Interviewer: What surface does this 75-residue minibinder cover on its target, a bacterial cupin domain-containing protein?

The target sequence is: MNTFSEEISEGKLPKSDSAKEILSTGENLGLRIWRDEEPNTDKEPHKTEYETVGYVLKGKAELHLGDDVTELTPGDSYVVPKGVEHTYKILETFTAVEATSPPAHLQ

The starting binder is: MSEEEARRYLAGYREAEEEIRRLVEAGERELAEAAAQVLKVLIEYRIGEFDEEHREEAEEILDSVVELIDEIKAQ

Backbone model:
Amino acid sequence: MNTFSEEISEGKLPKSDSAKEILSTGENLGLRIWRDEEPNTDKEPHKTEYETVGYVLKGKAELHLGDDVTELTPGDSYVVPKGVEHTYKILETFTAVEATSPPAHLQ
Amino acid sequence: MSEEEARRYLAGYREAEEEIRRLVEAGERELAEAAAQVLKVLIEYRIGEFDEEHREEAEEILDSVVELIDEIKAQ
């Protein structure tokens, strides 16, 4: 799945991945927002026990999935499969809405 | 994919759609559209893994989400 552009903005300032704002938590799927993440190209790669789908509202980032690099800009969507090592390099203050399956904050 | 896994995915899609509709009702249209786009991609990502019965249900949810996106954008 590749990128499509659309612009929306939100005003909150999470500090790290653990600071992503929870929008809802179902039994089976969580919705969250990564809001106004400041530029940072030093985030450590990691992998998770959930899959993530995101949609970019604002800013610019690179999603590094193993050796694959995808540029993310407003309107783009992205997928991080469960168990795949990845990181984001935030290039411009970044906002995206994400779904995780299973819910990330319960993991 | 097991039957239990398929039902959990489908339940999650319905949970998310319900939340998105609540965001629309609350006037959070930009956030609702973004969440709906996410849900659309999530369903599309997995849809080929469902057996026929569960795929038909996933397609119904996907159609509803696509329609919702169009409705949000029309306003």
């Amino acid at each position: 799945m590749n990128t499509f552009s659309e612009e929306i903005s939100e005003g909150k300032l999470p500090k790290s991945d653990s600071a992503k704002e929870i929008l809802s938590t179902g039994e089976n799927l969580g919705l969250r927002i990564w809001r106004d993440e400041e530029p940072n190209t030093d985030k450590e790669p990691h992998k998770t026990e959930y899959e993530t789908v995101g949609y970019v509202l604002k800013g610019k980032a690179e999603l590094h999935l193993g050796d694959d690099v995808t540029e993310l800009t407003p309107g783009d969507s992205y997928v991080v499969p469960k168990g795949v090592e990845h990181t984001y390099k935030i290039l411009e203050t970044f906002t995206a809405v994400e779904a995780t399956s299973p819910p990330a904050h319960l993991q | 994919m097991s039957e239990e896994e398929a039902r959990r995915y489908l339940a999650g899609y319905r949970e998310a759609e319900e939340e998105i509709r609540r965001l629309v009702e609350a006037g959070e249209r930009e956030l609702a559209e973004a969440a709906a786009q996410v849900l659309k991609v999530l369903i599309e990502y997995r849809i080929g893994e469902f057996d026929e019965e569960h795929r038909e249900e996933a397609e119904e949810i996907l159609d509803s989400v696509v329609e919702l996106i169009d409705e949000i954008k029309a306003q």

Designer: It covers a largely hydrophobic sheet face, including target V53, Y55, L57 and V97, with acidic E51 to one side. Binder helix 2 lies across the sheet, while helix 1 meets the target loop from G26 to L29. All structures and outcomes here are computed predictions about the interface, not measurements.

Interviewer: Binder Y9, in helix 1, grazes target E51 and S101. With Y9R, would the model lose grip?

Designer: No, its predicted grip tightens. R9 forms a salt bridge with target E51, and binder R8 settles against target N28. Pairing opposite charges probably helps in this setting. This variant becomes the incumbent, the design that further mutations build on.

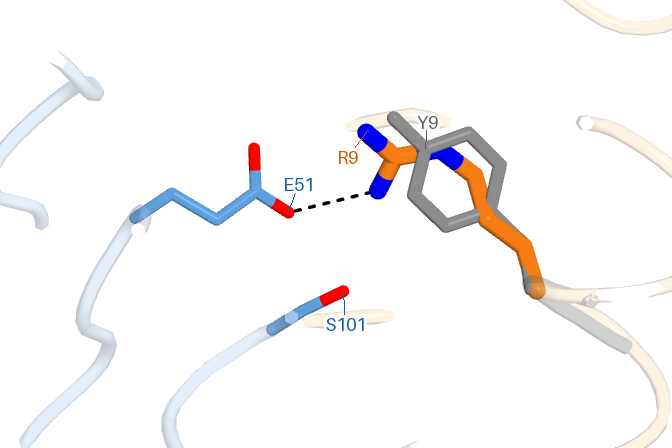
Y9R is shown with target E51 and S101, the old side chain in gray, the new in orange and the target residues in blue. These views use one predicted model apiece and draw its polar contacts as dashes; the text goes by what most predictions agree on, which may be fewer bonds.

Interviewer: In helix 2, binder R46 forms a salt bridge with target E51, while binder E49 has no steady contact. Do R46Q and E49R make a weaker predicted binder?

Designer: Not weaker; stronger, in fact, in the model. Q46 hydrogen-bonds to target E51 and S101, R49 takes up the salt bridge, and binder L42 reaches S101. The pair seems to fit this polar patch better, and both mutations join the incumbent.

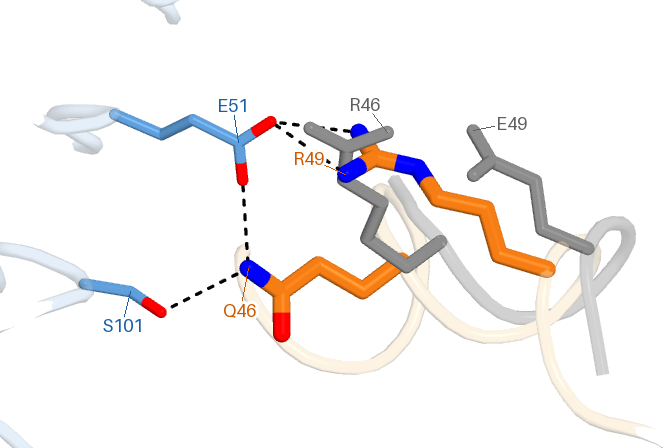
R46Q and E49R are shown with target E51 and S101.

Interviewer: Binder G12 skims target N28 and L29, and binder E30 rests on target L57. With G12S and E30I, would predicted binding get stronger?

Designer: No, it is predicted to weaken greatly. Both new side chains make only faint contact, R9 loses its salt bridge, and binder E15 loses part of its hold on the loop. Serine may crowd the loop, but either mutation could be responsible.

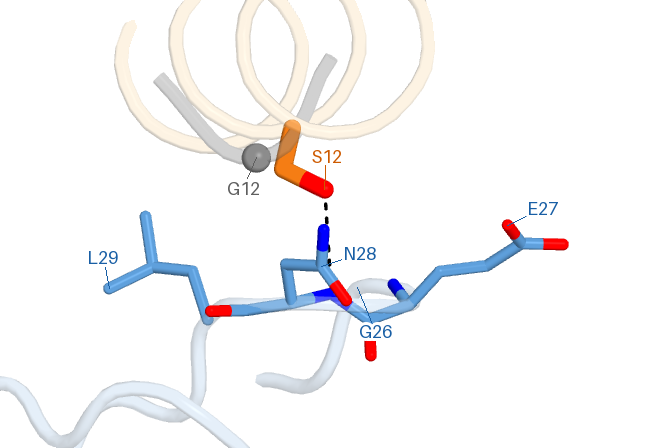
G12S is shown with target G26 through L29.

Interviewer: Binder E15 hydrogen-bonds to target N28 and the backbone of E27 and N28, while binder L39 brushes target L29. Would E15R with L39M loosen the modelled grip?

Designer: Yes, the modelled grip loosens. R15 lies against target T25 and M39 against L29, but the binder shifts, and its E19 leaves target S24 and L31. Losing glutamate's hydrogen-bond acceptors is a plausible cause, though M39 may contribute.

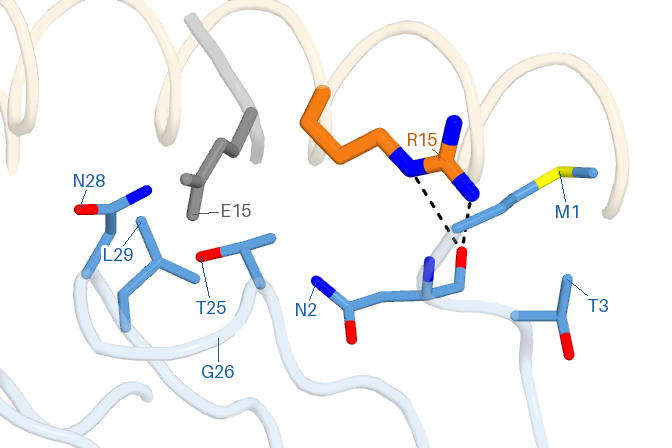
E15R is shown with target residues including T25, G26, N28 and L29.

Interviewer: Binder R8 lightly contacts target N28, and binder A34 nestles against target Y55, L57 and V97. I wonder whether R8H with A34W weakens predicted binding.

Designer: Yes, it gives a far weaker predicted binder, with no reliable placement on the target. Tryptophan probably cannot fit where alanine sits, although its effect is not separated from that of R8H.

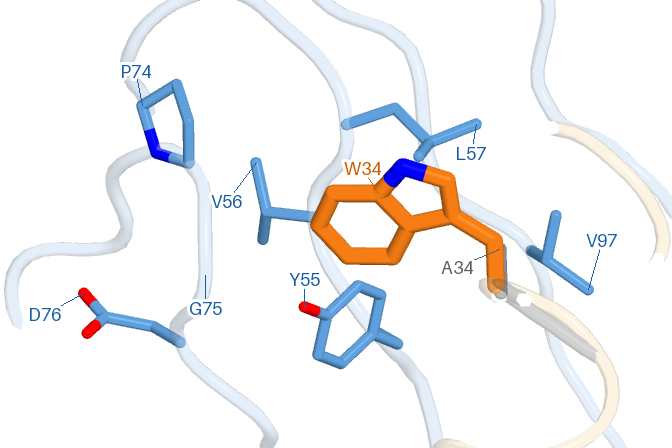
A34W is laid onto the incumbent's pose, near target Y55, L57 and V97.

Interviewer: Binder A11, in helix 1, just reaches target N28. If the binder carried A11E, would computed binding get stronger?

Designer: No, computed binding stays about the same. E11 leans on N28, but binder E15 and E19 lose contact with target G26 and S24 respectively, perhaps cancelling the gain. The incumbent keeps alanine.

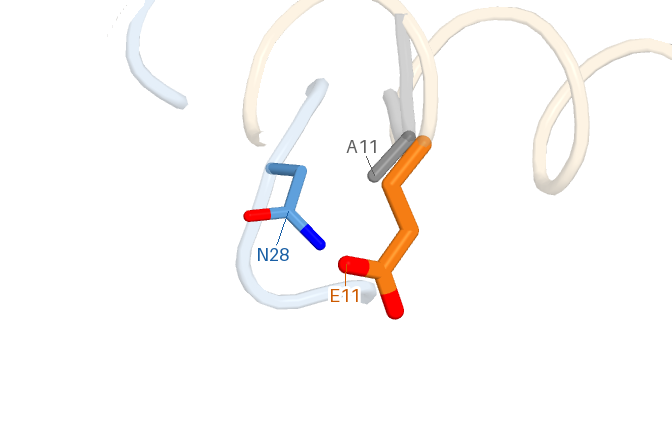
A11E is shown with target N28.

Interviewer: Binder R9 pairs with target E51, while binder E59, in helix 3, has no steady target partner. Would R9F with E59R lose grip in the model?

Designer: No, the predicted grip is much the same. F9 trades the salt bridge for contact with target N28, and R59 stays unengaged. Binder Y13 and A16 meet target L29, possibly offsetting E15's lost hydrogen bonds to N28. Neither mutation is kept.

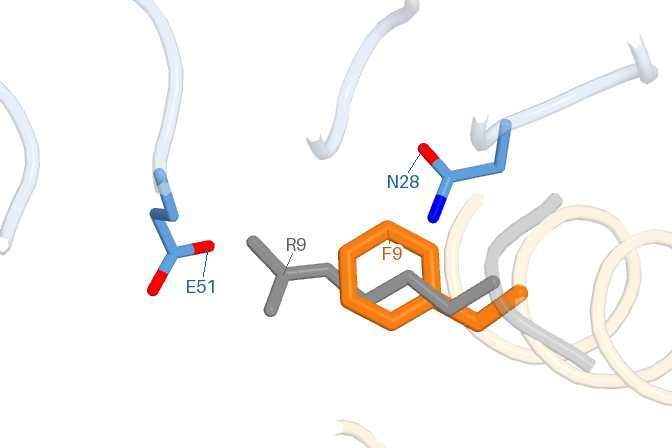
R9F is shown with target N28 and E51.

Interviewer: Binder V38 sits mid-sheet, against target V53, G54, Y55, V97, E98 and A99. Does V38Y make a weaker predicted binder?

Designer: Yes, far weaker, and the prediction finds no dependable pose. Valine appears to fill a shallow space that has no room for a tyrosine ring.

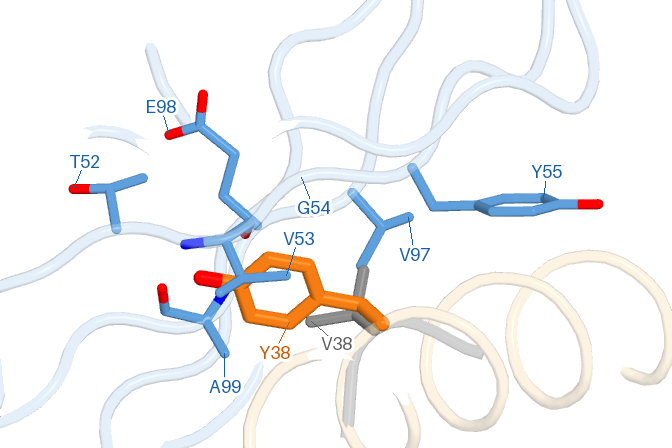
V38Y is laid onto the incumbent's pose, near target V53, G54, Y55, V97 and A99.

Interviewer: Binder Q37, in helix 2, lies against target Y55. Would Q37R strengthen modelled binding?

Designer: No, modelled binding stays about level. Arginine rests on Y55 too, so either long, flexible side chain seems to serve. Q37 stays.

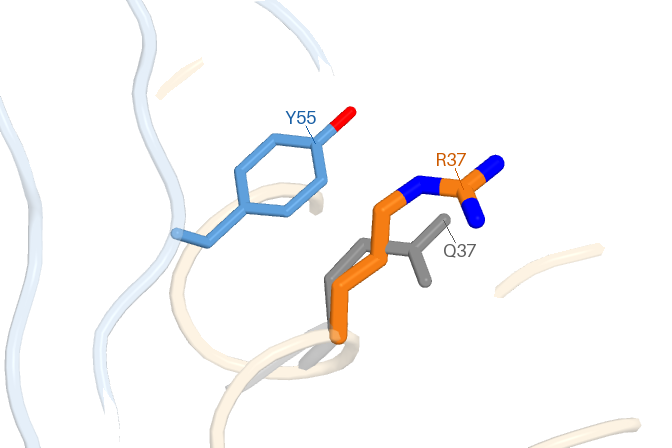
Q37R is shown with target Y55.

Interviewer: Binder L42 contacts target L29, V53 and S101, and binder R49 pairs with target E51. Would L42Y with R49E loosen the predicted grip?

Designer: Yes, the predicted grip loosens sharply. Y42 adds hydrogen bonds to E51 and S101, but the salt bridges from binder positions 9 and 49 disappear, as does Q46's bond to S101. The ring may displace its polar neighbours, though this pair alone cannot establish that.

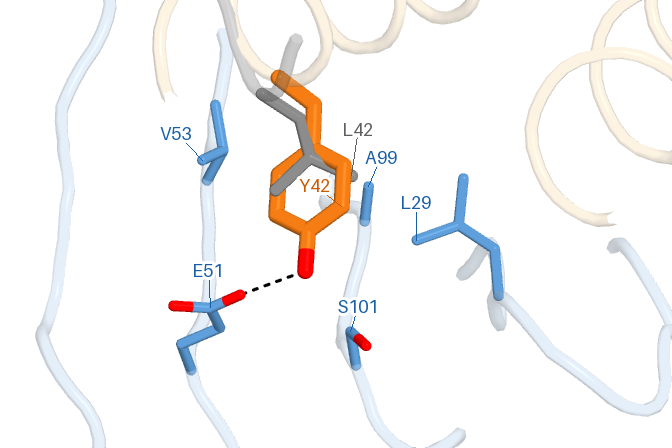
L42Y is shown with target L29, E51, V53, A99 and S101.

Interviewer: Binder E30 touches target L57, and binder Q37 touches target Y55. Can you tell me whether E30D with Q37F weakens computed binding?

Designer: Yes, computed binding is weaker. F37 still meets Y55, but D30 loses L57, and binder V41 leaves target S77. Aspartate may be too short, or the rigid ring may fit poorly.

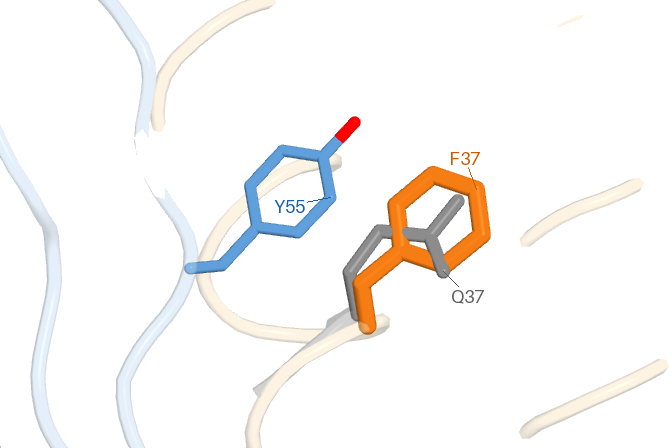
Q37F is shown with target Y55.

Interviewer: R9Y restores the starting tyrosine in place of the arginine paired with target E51. Would predicted binding get stronger?

Designer: No, it is predicted to stay about the same. Y9 meets target N28, while binder E15 moves from N28 toward target E27. With binder Q46 and R49 now engaging E51, arginine may matter less than before, but the incumbent retains it.

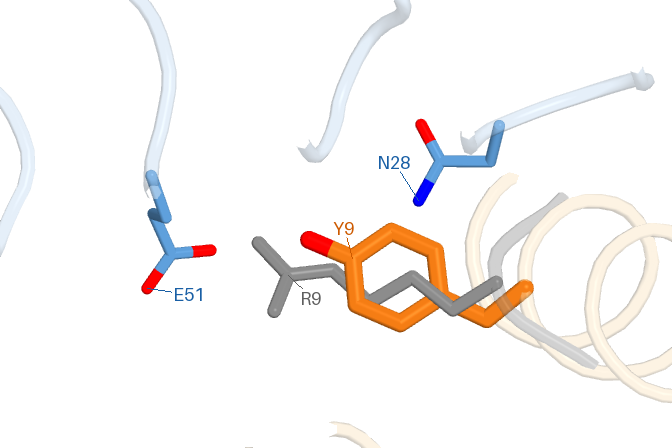
R9Y is shown with target N28 and E51.

Interviewer: Would R9H, replacing that same salt-bridging arginine, cost the model its grip?

Designer: No, the modelled grip is about unchanged. H9 only grazes target S101, and binder L42 loses contact there. The salt bridge again looks dispensable in this background. R9 stays.

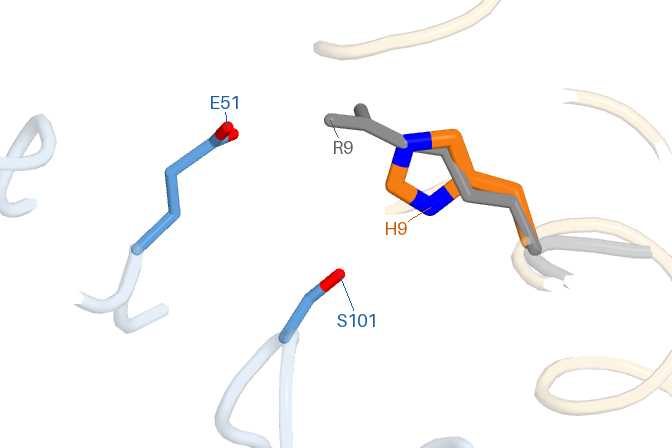
R9H is shown with target E51 and S101.

Interviewer: Take binder R9, paired with target E51, and binder L42, against target L29, V53 and S101. Do R9P and L42V make a weaker predicted binder?

Designer: Yes, a much weaker one in the prediction. P9 has no stable contact, V42 keeps only V53, and binder E15 loses some loop contacts. Proline may distort helix 1 while valine underfills the site, and their shares are unknown.

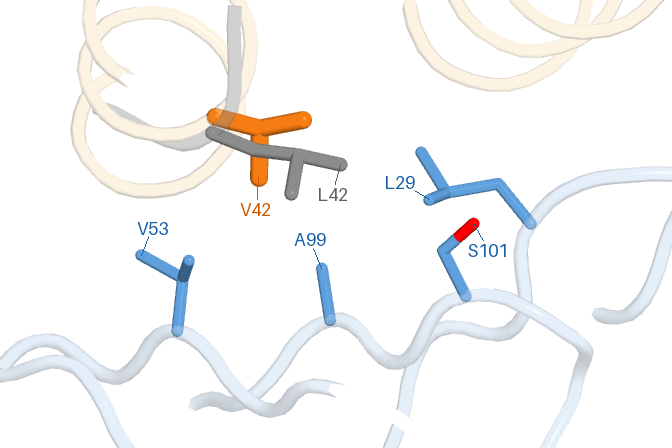
L42V is shown with target L29, V53, A99 and S101.

Interviewer: Binder R49 has its salt bridge to target E51. If the binder carried R49E alone, would computed binding get stronger?

Designer: No, computed binding stays about the same, and R49 is retained. E49 sits near the like-charged E51, and R9's bridge goes too, so the contacts don't explain the tolerance. The result does point to R46Q as the source of the earlier paired gain, and to L42Y as the main cause of its pair's loss.

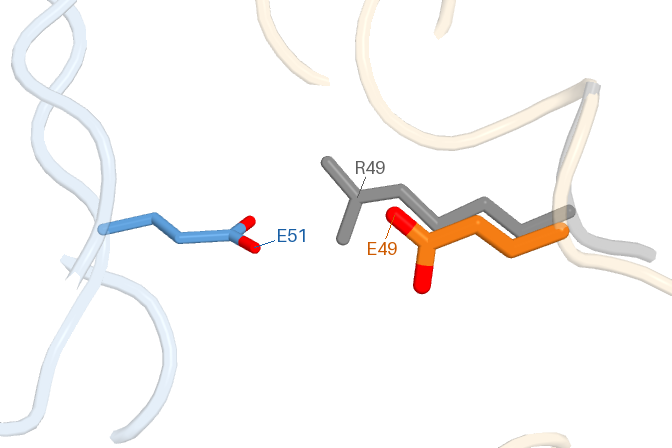
R49E is shown with target E51.

Interviewer: Binder L39 skims target L29, and binder Q46 hydrogen-bonds to target E51 and S101. Would L39E with Q46M lose grip in the model?

Designer: Yes, the predicted grip loosens. E39 has no lasting contact, M46 only brushes E51, and R49's salt bridge disappears. Methionine cannot replace glutamine's hydrogen bonds, which may explain the loss, though the new charge at binder position 39 could also matter.

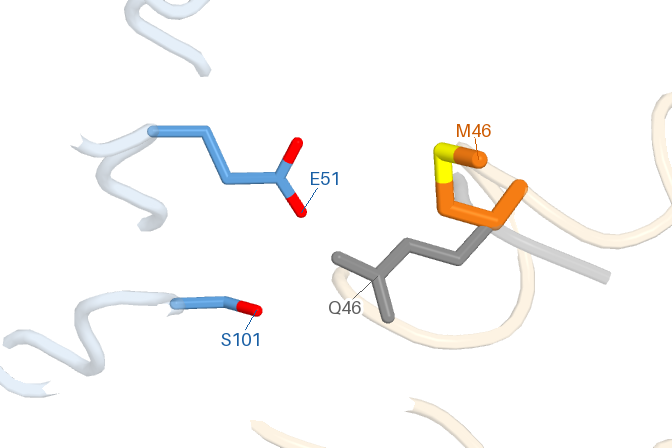
Q46M is shown with target E51 and S101.

Interviewer: Which design comes out best overall?

Designer: The incumbent carrying Y9R, R46Q and E49R. It is predicted to bind far better than the start, with a confidently modelled interface.

Its sequence is: MSEEEARRRLAGYREAEEEIRRLVEAGERELAEAAAQVLKVLIEYQIGRFDEEHREEAEEILDSVVELIDEIKAQ

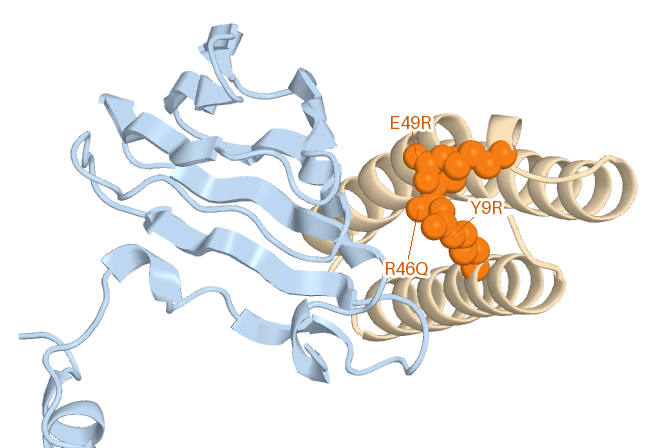
The final complex shows the target in pale blue and the binder in pale orange, with Y9R, R46Q and E49R as orange spheres.

Interviewer: What does this target want from a binder?

Designer: The predictions favor closely fitted hydrophobic side chains where helix 2 crosses the sheet: small A34, compact V38 and medium-sized L42. Beside them, they favor binder Q46 hydrogen-bonding to target E51 and S101. Arginines at binder positions 9 and 49 complement E51, though either can be replaced singly in the final design with little predicted change. On helix 1, they favor keeping G12 and the hydrogen-bonding E15 beside the target loop, while binder position 11 tolerates glutamate. On helix 2, position 37 accepts glutamine or arginine.

They disfavor tyrosine at binder position 38 or 42, even where it adds hydrogen bonds. Less certainly, because those mutations come in pairs, they also argue against bulk at 34, shortening 30 or 42, reversing the charge at 15, losing the amide at 46 and putting proline in helix 1.